Interviewer: The target is quinol monooxygenase YgiN: MGRVVIACYAPRAGREEELHHLAREHVPRLRAEGLVTGREPIISVATDGTVVEVFEWVSEAAIAAAHESAAVRAMWDEFERVSTYVPIGSLTEAARLFSEFAPLPSVSATPPPGHE

The starting antibody Fv is: VH: DVQLQESGPSLVKPSQTLSLTCSVTGDSVTSIFGSWIRKFPGNRLEYMGYVAFIEYIRYNPSLKSRISITRDTSKNQYYLDLNSVTTEDTATYYCANWNFTYWGQGTLVTVSA VL: DIVLTQSPATLSVTPGNSVSLSCRASQSVGNYQHWYQQKSHESPRLLIKYASTSLSGIPSRFRGRGRGTRFRLSINSVETEDFGMYFCQQTFELPLTFGGGTKLEIK

Predicted structure:
Amino acid sequence: MGRVVIACYAPRAGREEELHHLAREHVPRLRAEGLVTGREPIISVATDGTVVEVFEWVSEAAIAAAHESAAVRAMWDEFERVSTYVPIGSLTEAARLFSEFAPLPSVSATPPPGHE
Amino acid sequence: DVQLQESGPSLVKPSQTLSLTCSVTGDSVTSIFGSWIRKFPGNRLEYMGYVAFIEYIRYNPSLKSRISITRDTSKNQYYLDLNSVTTEDTATYYCANWNFTYWGQGTLVTVSA
Amino acid sequence: DIVLTQSPATLSVTPGNSVSLSCRASQSVGNYQHWYQQKSHESPRLLIKYASTSLSGIPSRFRGRGRGTRFRLSINSVETEDFGMYFCQQTFELPLTFGGGTKLEIK
Repeated sequence: MGRVVIACYAPRAGREEELHHLAREHVPRLRAEGLVTGREPIISVATDGTVVEVFEWVSEAAIAAAHESAAVRAMWDEFERVSTYVPIGSLTEAARLFSEFAPLPSVSATPPPGHE
Repeated sequence: DVQLQESGPSLVKPSQTLSLTCSVTGDSVTSIFGSWIRKFPGNRLEYMGYVAFIEYIRYNPSLKSRISITRDTSKNQYYLDLNSVTTEDTATYYCANWNFTYWGQGTLVTVSA
Repeated sequence: DIVLTQSPATLSVTPGNSVSLSCRASQSVGNYQHWYQQKSHESPRLLIKYASTSLSGIPSRFRGRGRGTRFRLSINSVETEDFGMYFCQQTFELPLTFGGGTKLEIK
């Protein structure tokens, strides 16, 4: 049975473009490991800059398998370098009758800065 | 700033259960992902296991029949139970987050009669 | 389990000199290898992740290299605060494992 999650990533100062790049690659990289369904993610941005992603794991077992994948753990390290996880409930939009978010900005051809 | 701290007994008798708590402060999200590591006399480190998102739990197979890792996200805590201890379980026990960037201070647990 | 063999077990060095610590894996771990420092009465500290990437705040005199089964940590111009234990770790497959450590001590 599939599992739909909402993940919220607050960007670290100056890392917004890097986070946007990683967010666009997140589901494709999980899909390459067979961990998510064919459903396209919805990726959006809150007014405070937090990236909000809704995506679907193939099962609870796929979430477990992700923790066993060195490649997936390395991807999560990259997210941690540029962002922090925050709960959806911490966003002002989540308290409204209808939570509204802007779509993730269109892709730039410029590669993200990756140094630290 | 995320901080982890181990707590529990420093002395446990053989055949008893060793029970430890890791308390997480500074960010409630990091209490979702936690691990336990121990360091034996002679400086050998052993990864014991972790608990993660949606109650995913994975143990080192060498400990599988004796170990239990659980958590209480409302308290920002996760726990280690190691059953049927022997003197060979004497070690300094650490909690750490999933990618080992944050560690507790460590707590020495001695197993002796 | 993937066994990590560190050598030498003890390195005695005069401050100012350079050293190189070795870690060998029993099978390829790609670049999923990491280095930790542990000083007396302290917790381990992650120095280098993914073989060669230094964490923020780590002095540039620490440099990791390697891939596959062979990894090295170099410390150029050792300083007095560098003495302690150094551990390698692999995160390629579970269970995660550590090497036996190298003690860096004053000559």

Designer: Every effect described here rests on a structure prediction model's assessment of the interface, so structures and outcomes alike are computed, not measured.

Interviewer: Numbering each chain sequentially, what do heavy W98L and light L94F do?

Designer: They are predicted to impair binding severely. Heavy Trp98 starts against target Arg73, Trp76 and Asp77, and light Leu94 against target Glu68. Afterwards the antibody cannot be placed reliably. Losing the broad tryptophan ring is a plausible cause, though either change could contribute.

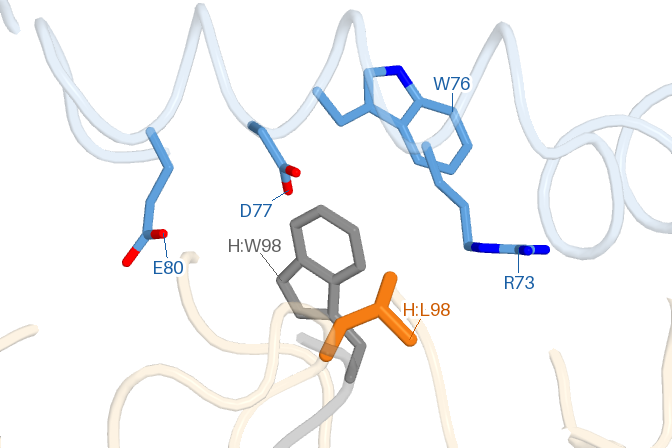
Heavy W98L beside target Arg73, Trp76, Asp77 and Glu80, with the old side chain gray, the new orange and target residues blue. The close-ups each come from a single predicted structure, whose polar contacts are dashed; the text goes by what most predictions agree on, which may be fewer bonds.

Interviewer: What about heavy N99S on the starting design?

Designer: The modelled interface improves, and this becomes the baseline. Heavy Asn99 hydrogen-bonds to target Asp77 and Glu80, whereas serine engages Glu80 through both backbone and side chain. The shorter residue probably lets the loop settle closer to that carboxylate.

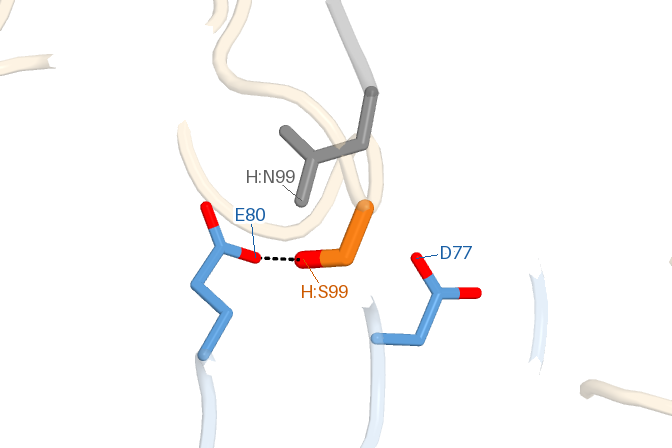
Heavy N99S beside target Asp77 and Glu80.

Interviewer: And heavy F53V and W98Y with light Y32W?

Designer: The modelled interaction gets much weaker. Heavy Tyr98 hydrogen-bonds to the target's Arg73 backbone but lacks tryptophan's bond to Asp77 and packing on Glu80. Heavy Val53 still meets target Tyr85, and light Trp32 adds target Ala74. Light Tyr50 also loses its bond to target Asp77, while heavy Ser99 gains one. Rearrangement around these acids may be the cost.

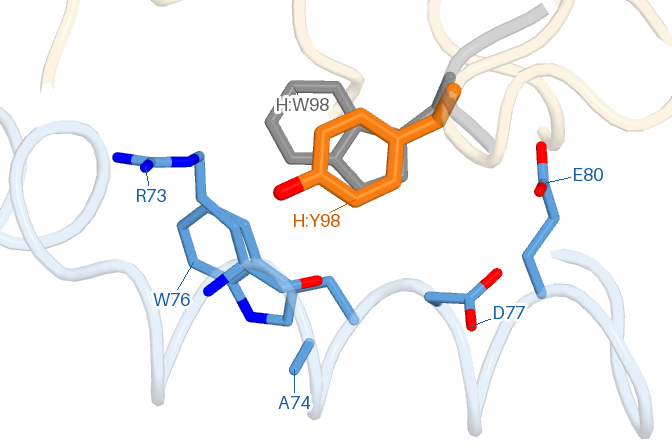
Heavy W98Y among target Arg73, Trp76, Asp77 and Glu80.

Interviewer: What does light F92K do?

Designer: Predicted binding is about the same, so the baseline stays. Light Phe92 only grazes target Ala70 and Arg73. Lysine bonds to that arginine through its backbone, which needs no particular side chain.

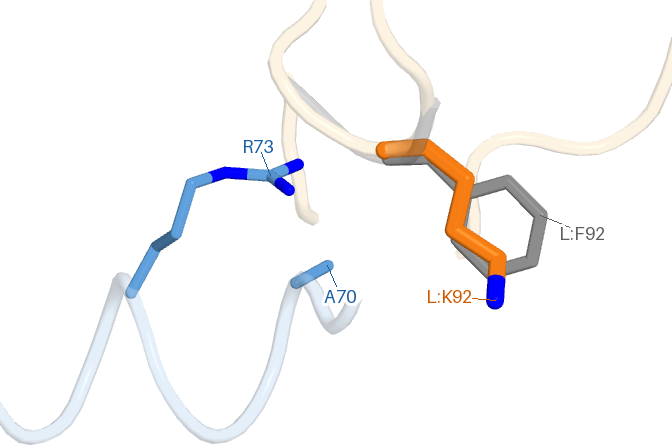
Light F92K near target Ala70 and Arg73.

Interviewer: And light F92R with light L94F?

Designer: The modelled interface holds level, and neither is kept. Light Arg92 remains peripheral, while light Phe94 gives up leucine's packing on target Arg73 and just brushes Glu68. That packing seems dispensable here.

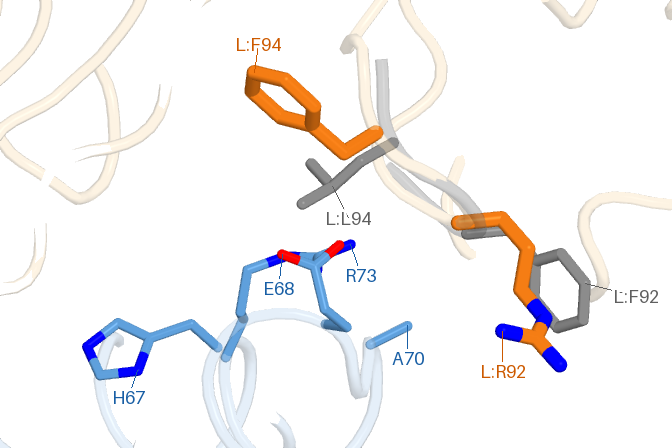
Light F92R and L94F near target Glu68, Ala70 and Arg73.

Interviewer: How does the trial of heavy W98H with light Q33L and L55E fare?

Designer: It is predicted to improve binding, and all three join the baseline. Light Glu55 forms a salt bridge with target Arg81, where leucine had no lasting contact. Heavy His98 packs less widely than tryptophan, but keeps target Arg73 and the bond to Asp77, and adds a backbone bond to Glu80. Light position 33 stays out of contact. Better polar pairing is a likely reason, though no change is isolated.

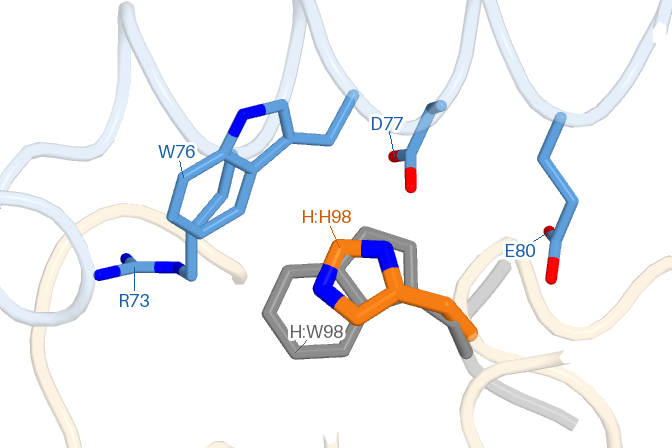
Heavy W98H among target Arg73, Trp76, Asp77 and Glu80.

Interviewer: What follows from heavy A52Q and Y56R?

Designer: The modelled interface deteriorates. Heavy Gln52 bonds to target His67 and reaches Trp76, where alanine hardly made contact. Heavy Arg56 trades tyrosine's packing on target Ala64 and His67 for Ile63, and light Tyr50 loses its bond to target Asp77. Crowding or the missing ring could be responsible.

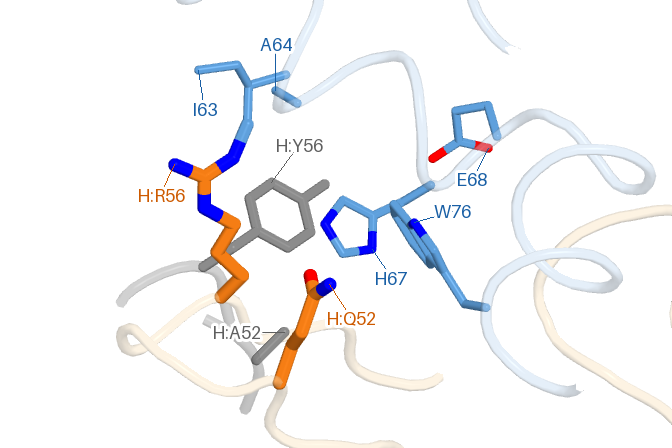
Heavy Y56R and A52Q beside target Ile63, Ala64, His67 and Trp76.

Interviewer: And from heavy A52G and I54F?

Designer: The modelled interaction gets stronger, making this the baseline. Heavy Phe54 rests on target Val5 and Ile63, a hydrophobic patch that isoleucine did not steadily reach. Heavy Gly52, like alanine, only skims target His67, but the backbone of heavy Phe53 now bonds to that histidine as heavy Tyr50 loses its bond. The ring may bury nonpolar surface while glycine lets the loop adjust.

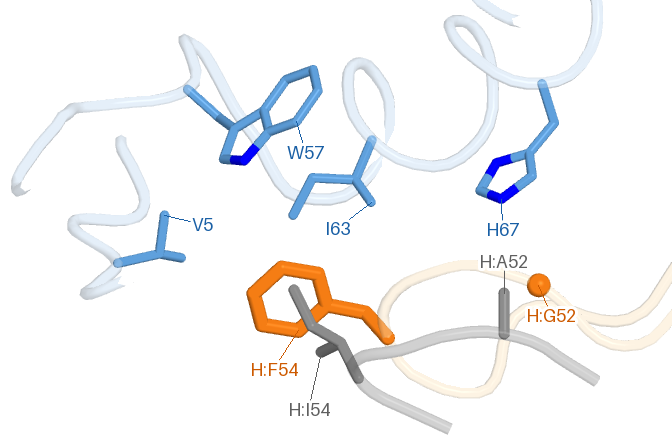
Heavy I54F and A52G beside target Val5, Trp57, Ile63 and His67.

Interviewer: What about light T91L, F92K and L94F together?

Designer: Predicted binding hardly moves, so none is retained. Light positions 91 and 92 keep their backbone bonds to target Arg73, and light 94 still packs against it. Heavy residues 97 to 99 lose some contacts with target Glu80, at no evident cost.

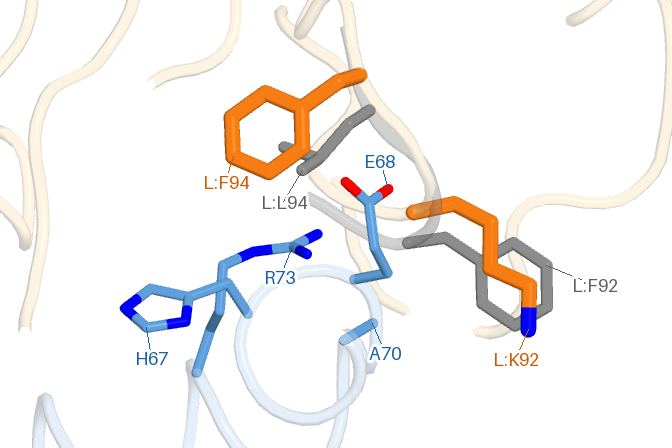
Light L94F and F92K near target Glu68, Ala70 and Arg73.

Interviewer: And heavy Y56Q with light K49L?

Designer: The modelled interaction is about as strong as before, and the baseline stands. Heavy Gln56 preserves tyrosine's contacts with target Ala64 and His67 and adds Ile63, so a ring seems optional there. Light Leu49 removes a positive charge near target Arg81 but also most of the packing, and light Tyr50 loses its bond to target Asp77. These effects may cancel.

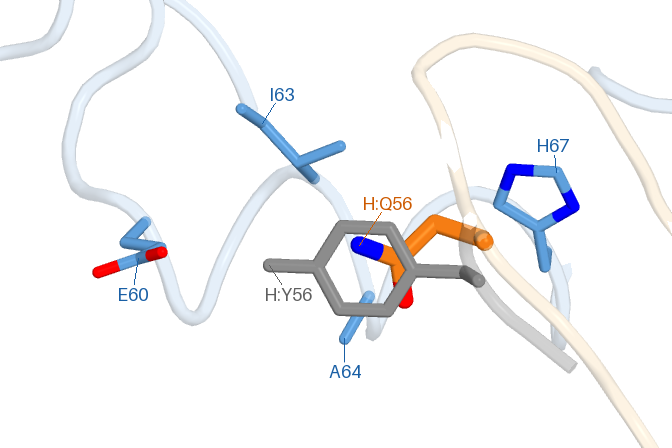
Heavy Y56Q beside target Ile63, Ala64 and His67.

Interviewer: How do heavy S31V and Y50W fare?

Designer: They leave predicted binding essentially unchanged and are not kept. Heavy Val31 still lies against target Tyr85 but cannot make serine's bond to its backbone. Heavy Trp50 extends the packing from target His67 to Arg73 and Trp76, perhaps compensating.

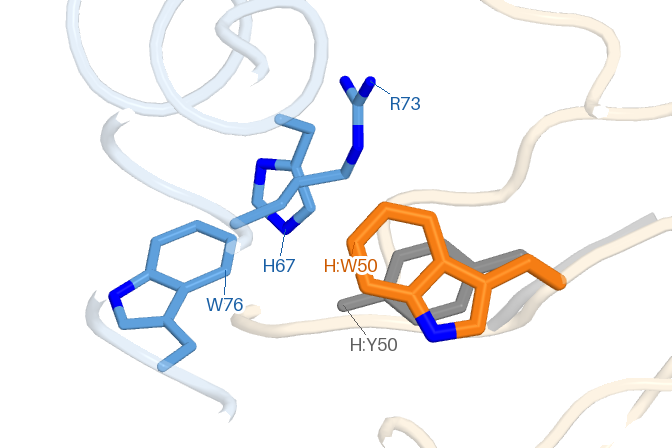
Heavy Y50W beside target His67, Arg73 and Trp76.

Interviewer: What about heavy F33L with light Y50R?

Designer: The modelled interface neither improves nor deteriorates appreciably, so the baseline stays. Heavy position 33 loses its packing on target Tyr85, while light position 50 loses its bond to target Asp77 and most contact with Ala74. The contacts don't explain why this is tolerated.

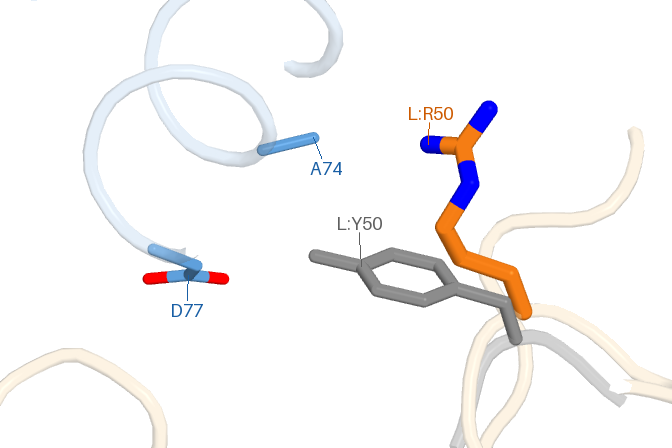
Light Y50R near target Ala74 and Asp77.

Interviewer: And heavy S99L with light Y50K?

Designer: The modelled interface deteriorates sharply, leaving no dependable bound arrangement. In the baseline, heavy Ser99 bonds to target Glu80 and light Tyr50 to target Asp77. Since the previous trial tolerates losing that tyrosine, suspicion falls on leucine, bulkier than serine and without a hydroxyl, although lysine is not cleared.

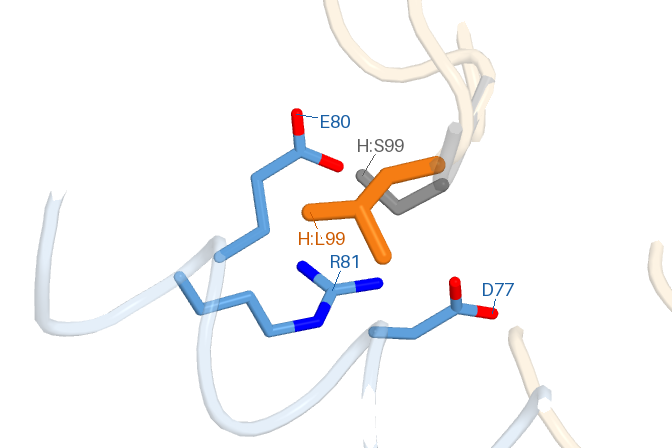
Heavy S99L beside target Asp77, Glu80 and Arg81.

Interviewer: What do heavy D27W, light K49Y and light L94D do?

Designer: They are predicted to impair binding. Heavy Trp27 gains contact with target Thr84, light Tyr49 packs on target Arg81 without lysine's repulsion, and light Asp94 replaces packing on target Arg73 with a salt bridge. Heavy His98 loses its backbone bond to target Glu80, but an earlier trial tolerates that, so the contacts offer no clear explanation.

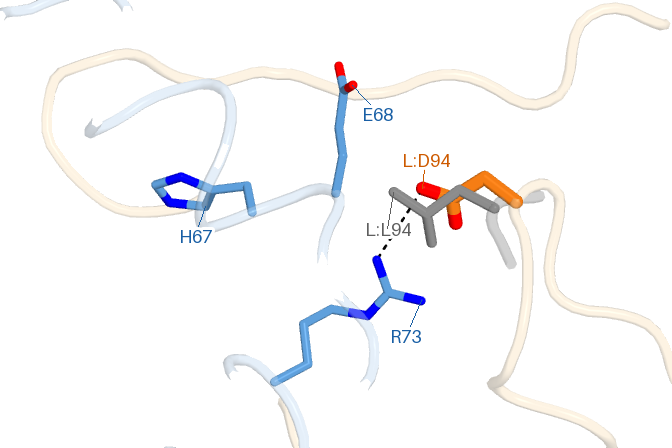
Light L94D near target His67, Glu68 and Arg73.

Interviewer: What does light F92K do alone on the present baseline?

Designer: Again it makes no real difference to predicted binding and is not kept. Phenylalanine and lysine make the same backbone bond to target Arg73.

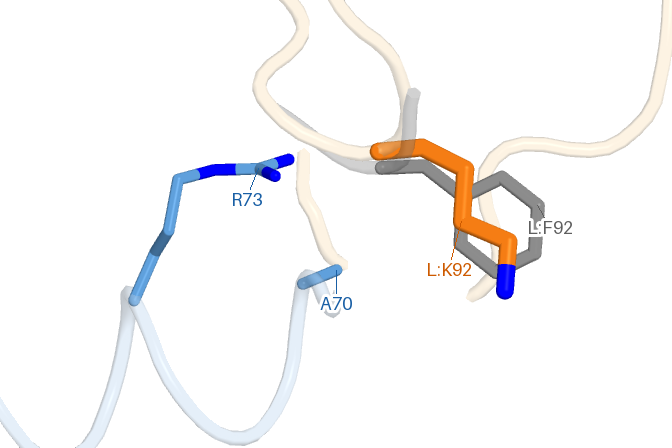
Light F92K beside target Ala70 and Arg73.

Interviewer: And heavy G52K and T101I with light L94W?

Designer: The modelled interaction gets far weaker. Heavy Lys52 now presses on target His67 and Trp76, while heavy Tyr50 loses its packing on that histidine and heavy Phe53 its backbone bond. Heavy Ile101 gains packing on target Arg81, light Trp94 leaves target Arg73, and light Tyr50 loses its bond to target Asp77. A long side chain at heavy 52 may displace its neighbours, though it is not tested alone.

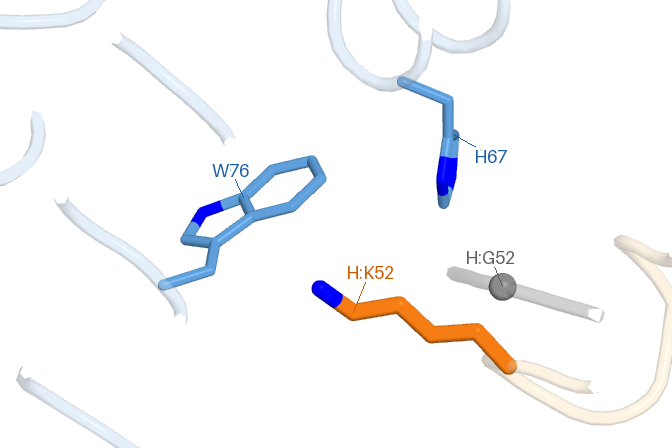
Heavy G52K beside target His67 and Trp76.

Interviewer: How about heavy F54W with light E55Y and F92V?

Designer: This combination is predicted to impair binding. Heavy Trp54 still covers target Val5 and Ile63, but light Tyr55 forfeits the salt bridge to target Arg81, and light Val92 loses the backbone bond to target Arg73. The missing charge pair is a plausible contributor.

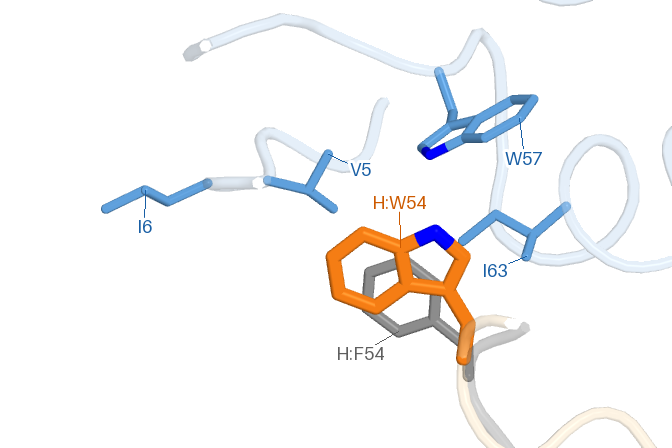
Heavy F54W beside target Val5, Trp57 and Ile63.

Interviewer: And heavy F53I with heavy S99W?

Designer: The modelled interface deteriorates greatly. Heavy Ile53 keeps phenylalanine's contacts with target His67, Trp76 and Tyr85. Heavy Trp99 bonds to target Asp77 but loses serine's bonds to Glu80. Heavy Asn97 and His98 also lose contacts with that glutamate, and the histidine comes off target Arg73. The large ring probably pushes the loop out of place.

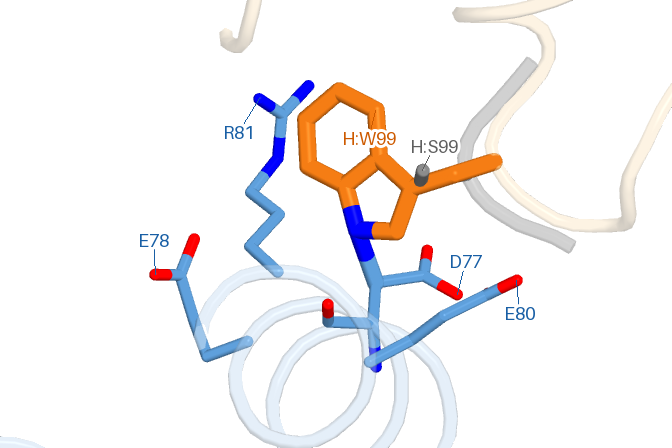
Heavy S99W beside target Asp77, Glu80 and Arg81.

Interviewer: Which design comes out best overall?

Designer: The baseline carrying heavy A52G, I54F, W98H and N99S with light Q33L and L55E. It is predicted to bind far better than the start, with a confidently modelled interface.

Its sequence is: VH: DVQLQESGPSLVKPSQTLSLTCSVTGDSVTSIFGSWIRKFPGNRLEYMGYVGFFEYIRYNPSLKSRISITRDTSKNQYYLDLNSVTTEDTATYYCANHSFTYWGQGTLVTVSA VL: DIVLTQSPATLSVTPGNSVSLSCRASQSVGNYLHWYQQKSHESPRLLIKYASTSESGIPSRFRGRGRGTRFRLSINSVETEDFGMYFCQQTFELPLTFGGGTKLEIK

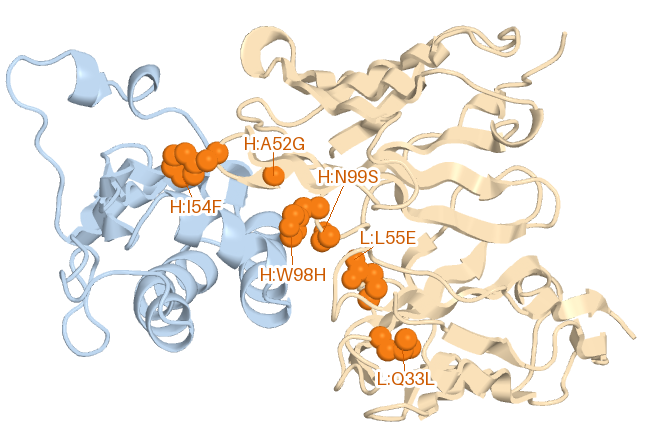
The whole final complex, with the target pale blue, the binder pale orange and side chains that differ from the start as orange spheres.

Interviewer: What does this target want from a binder?

Designer: The predictions favor compact polar partners along its charged helix: heavy His98 and Ser99 at target Asp77 and Glu80, and an acid at light 55 facing target Arg81. Only the serine's benefit is shown in isolation. Target Arg73 takes backbone bonds from light 91 and 92, where side chains have some freedom.

They also favor an aromatic ring at heavy 54 over target Val5 and Ile63, together with glycine at heavy 52. Between them, heavy Phe53 offers its backbone to target His67 and a hydrophobic side chain to target Trp76 and Tyr85.

Judging from combined changes, the predictions discourage bulk at heavy 99, long side chains at heavy 52, leucine or tyrosine at heavy 98, and removing the acid at light 55. Extra contacts alone do not ensure a stronger modelled interaction.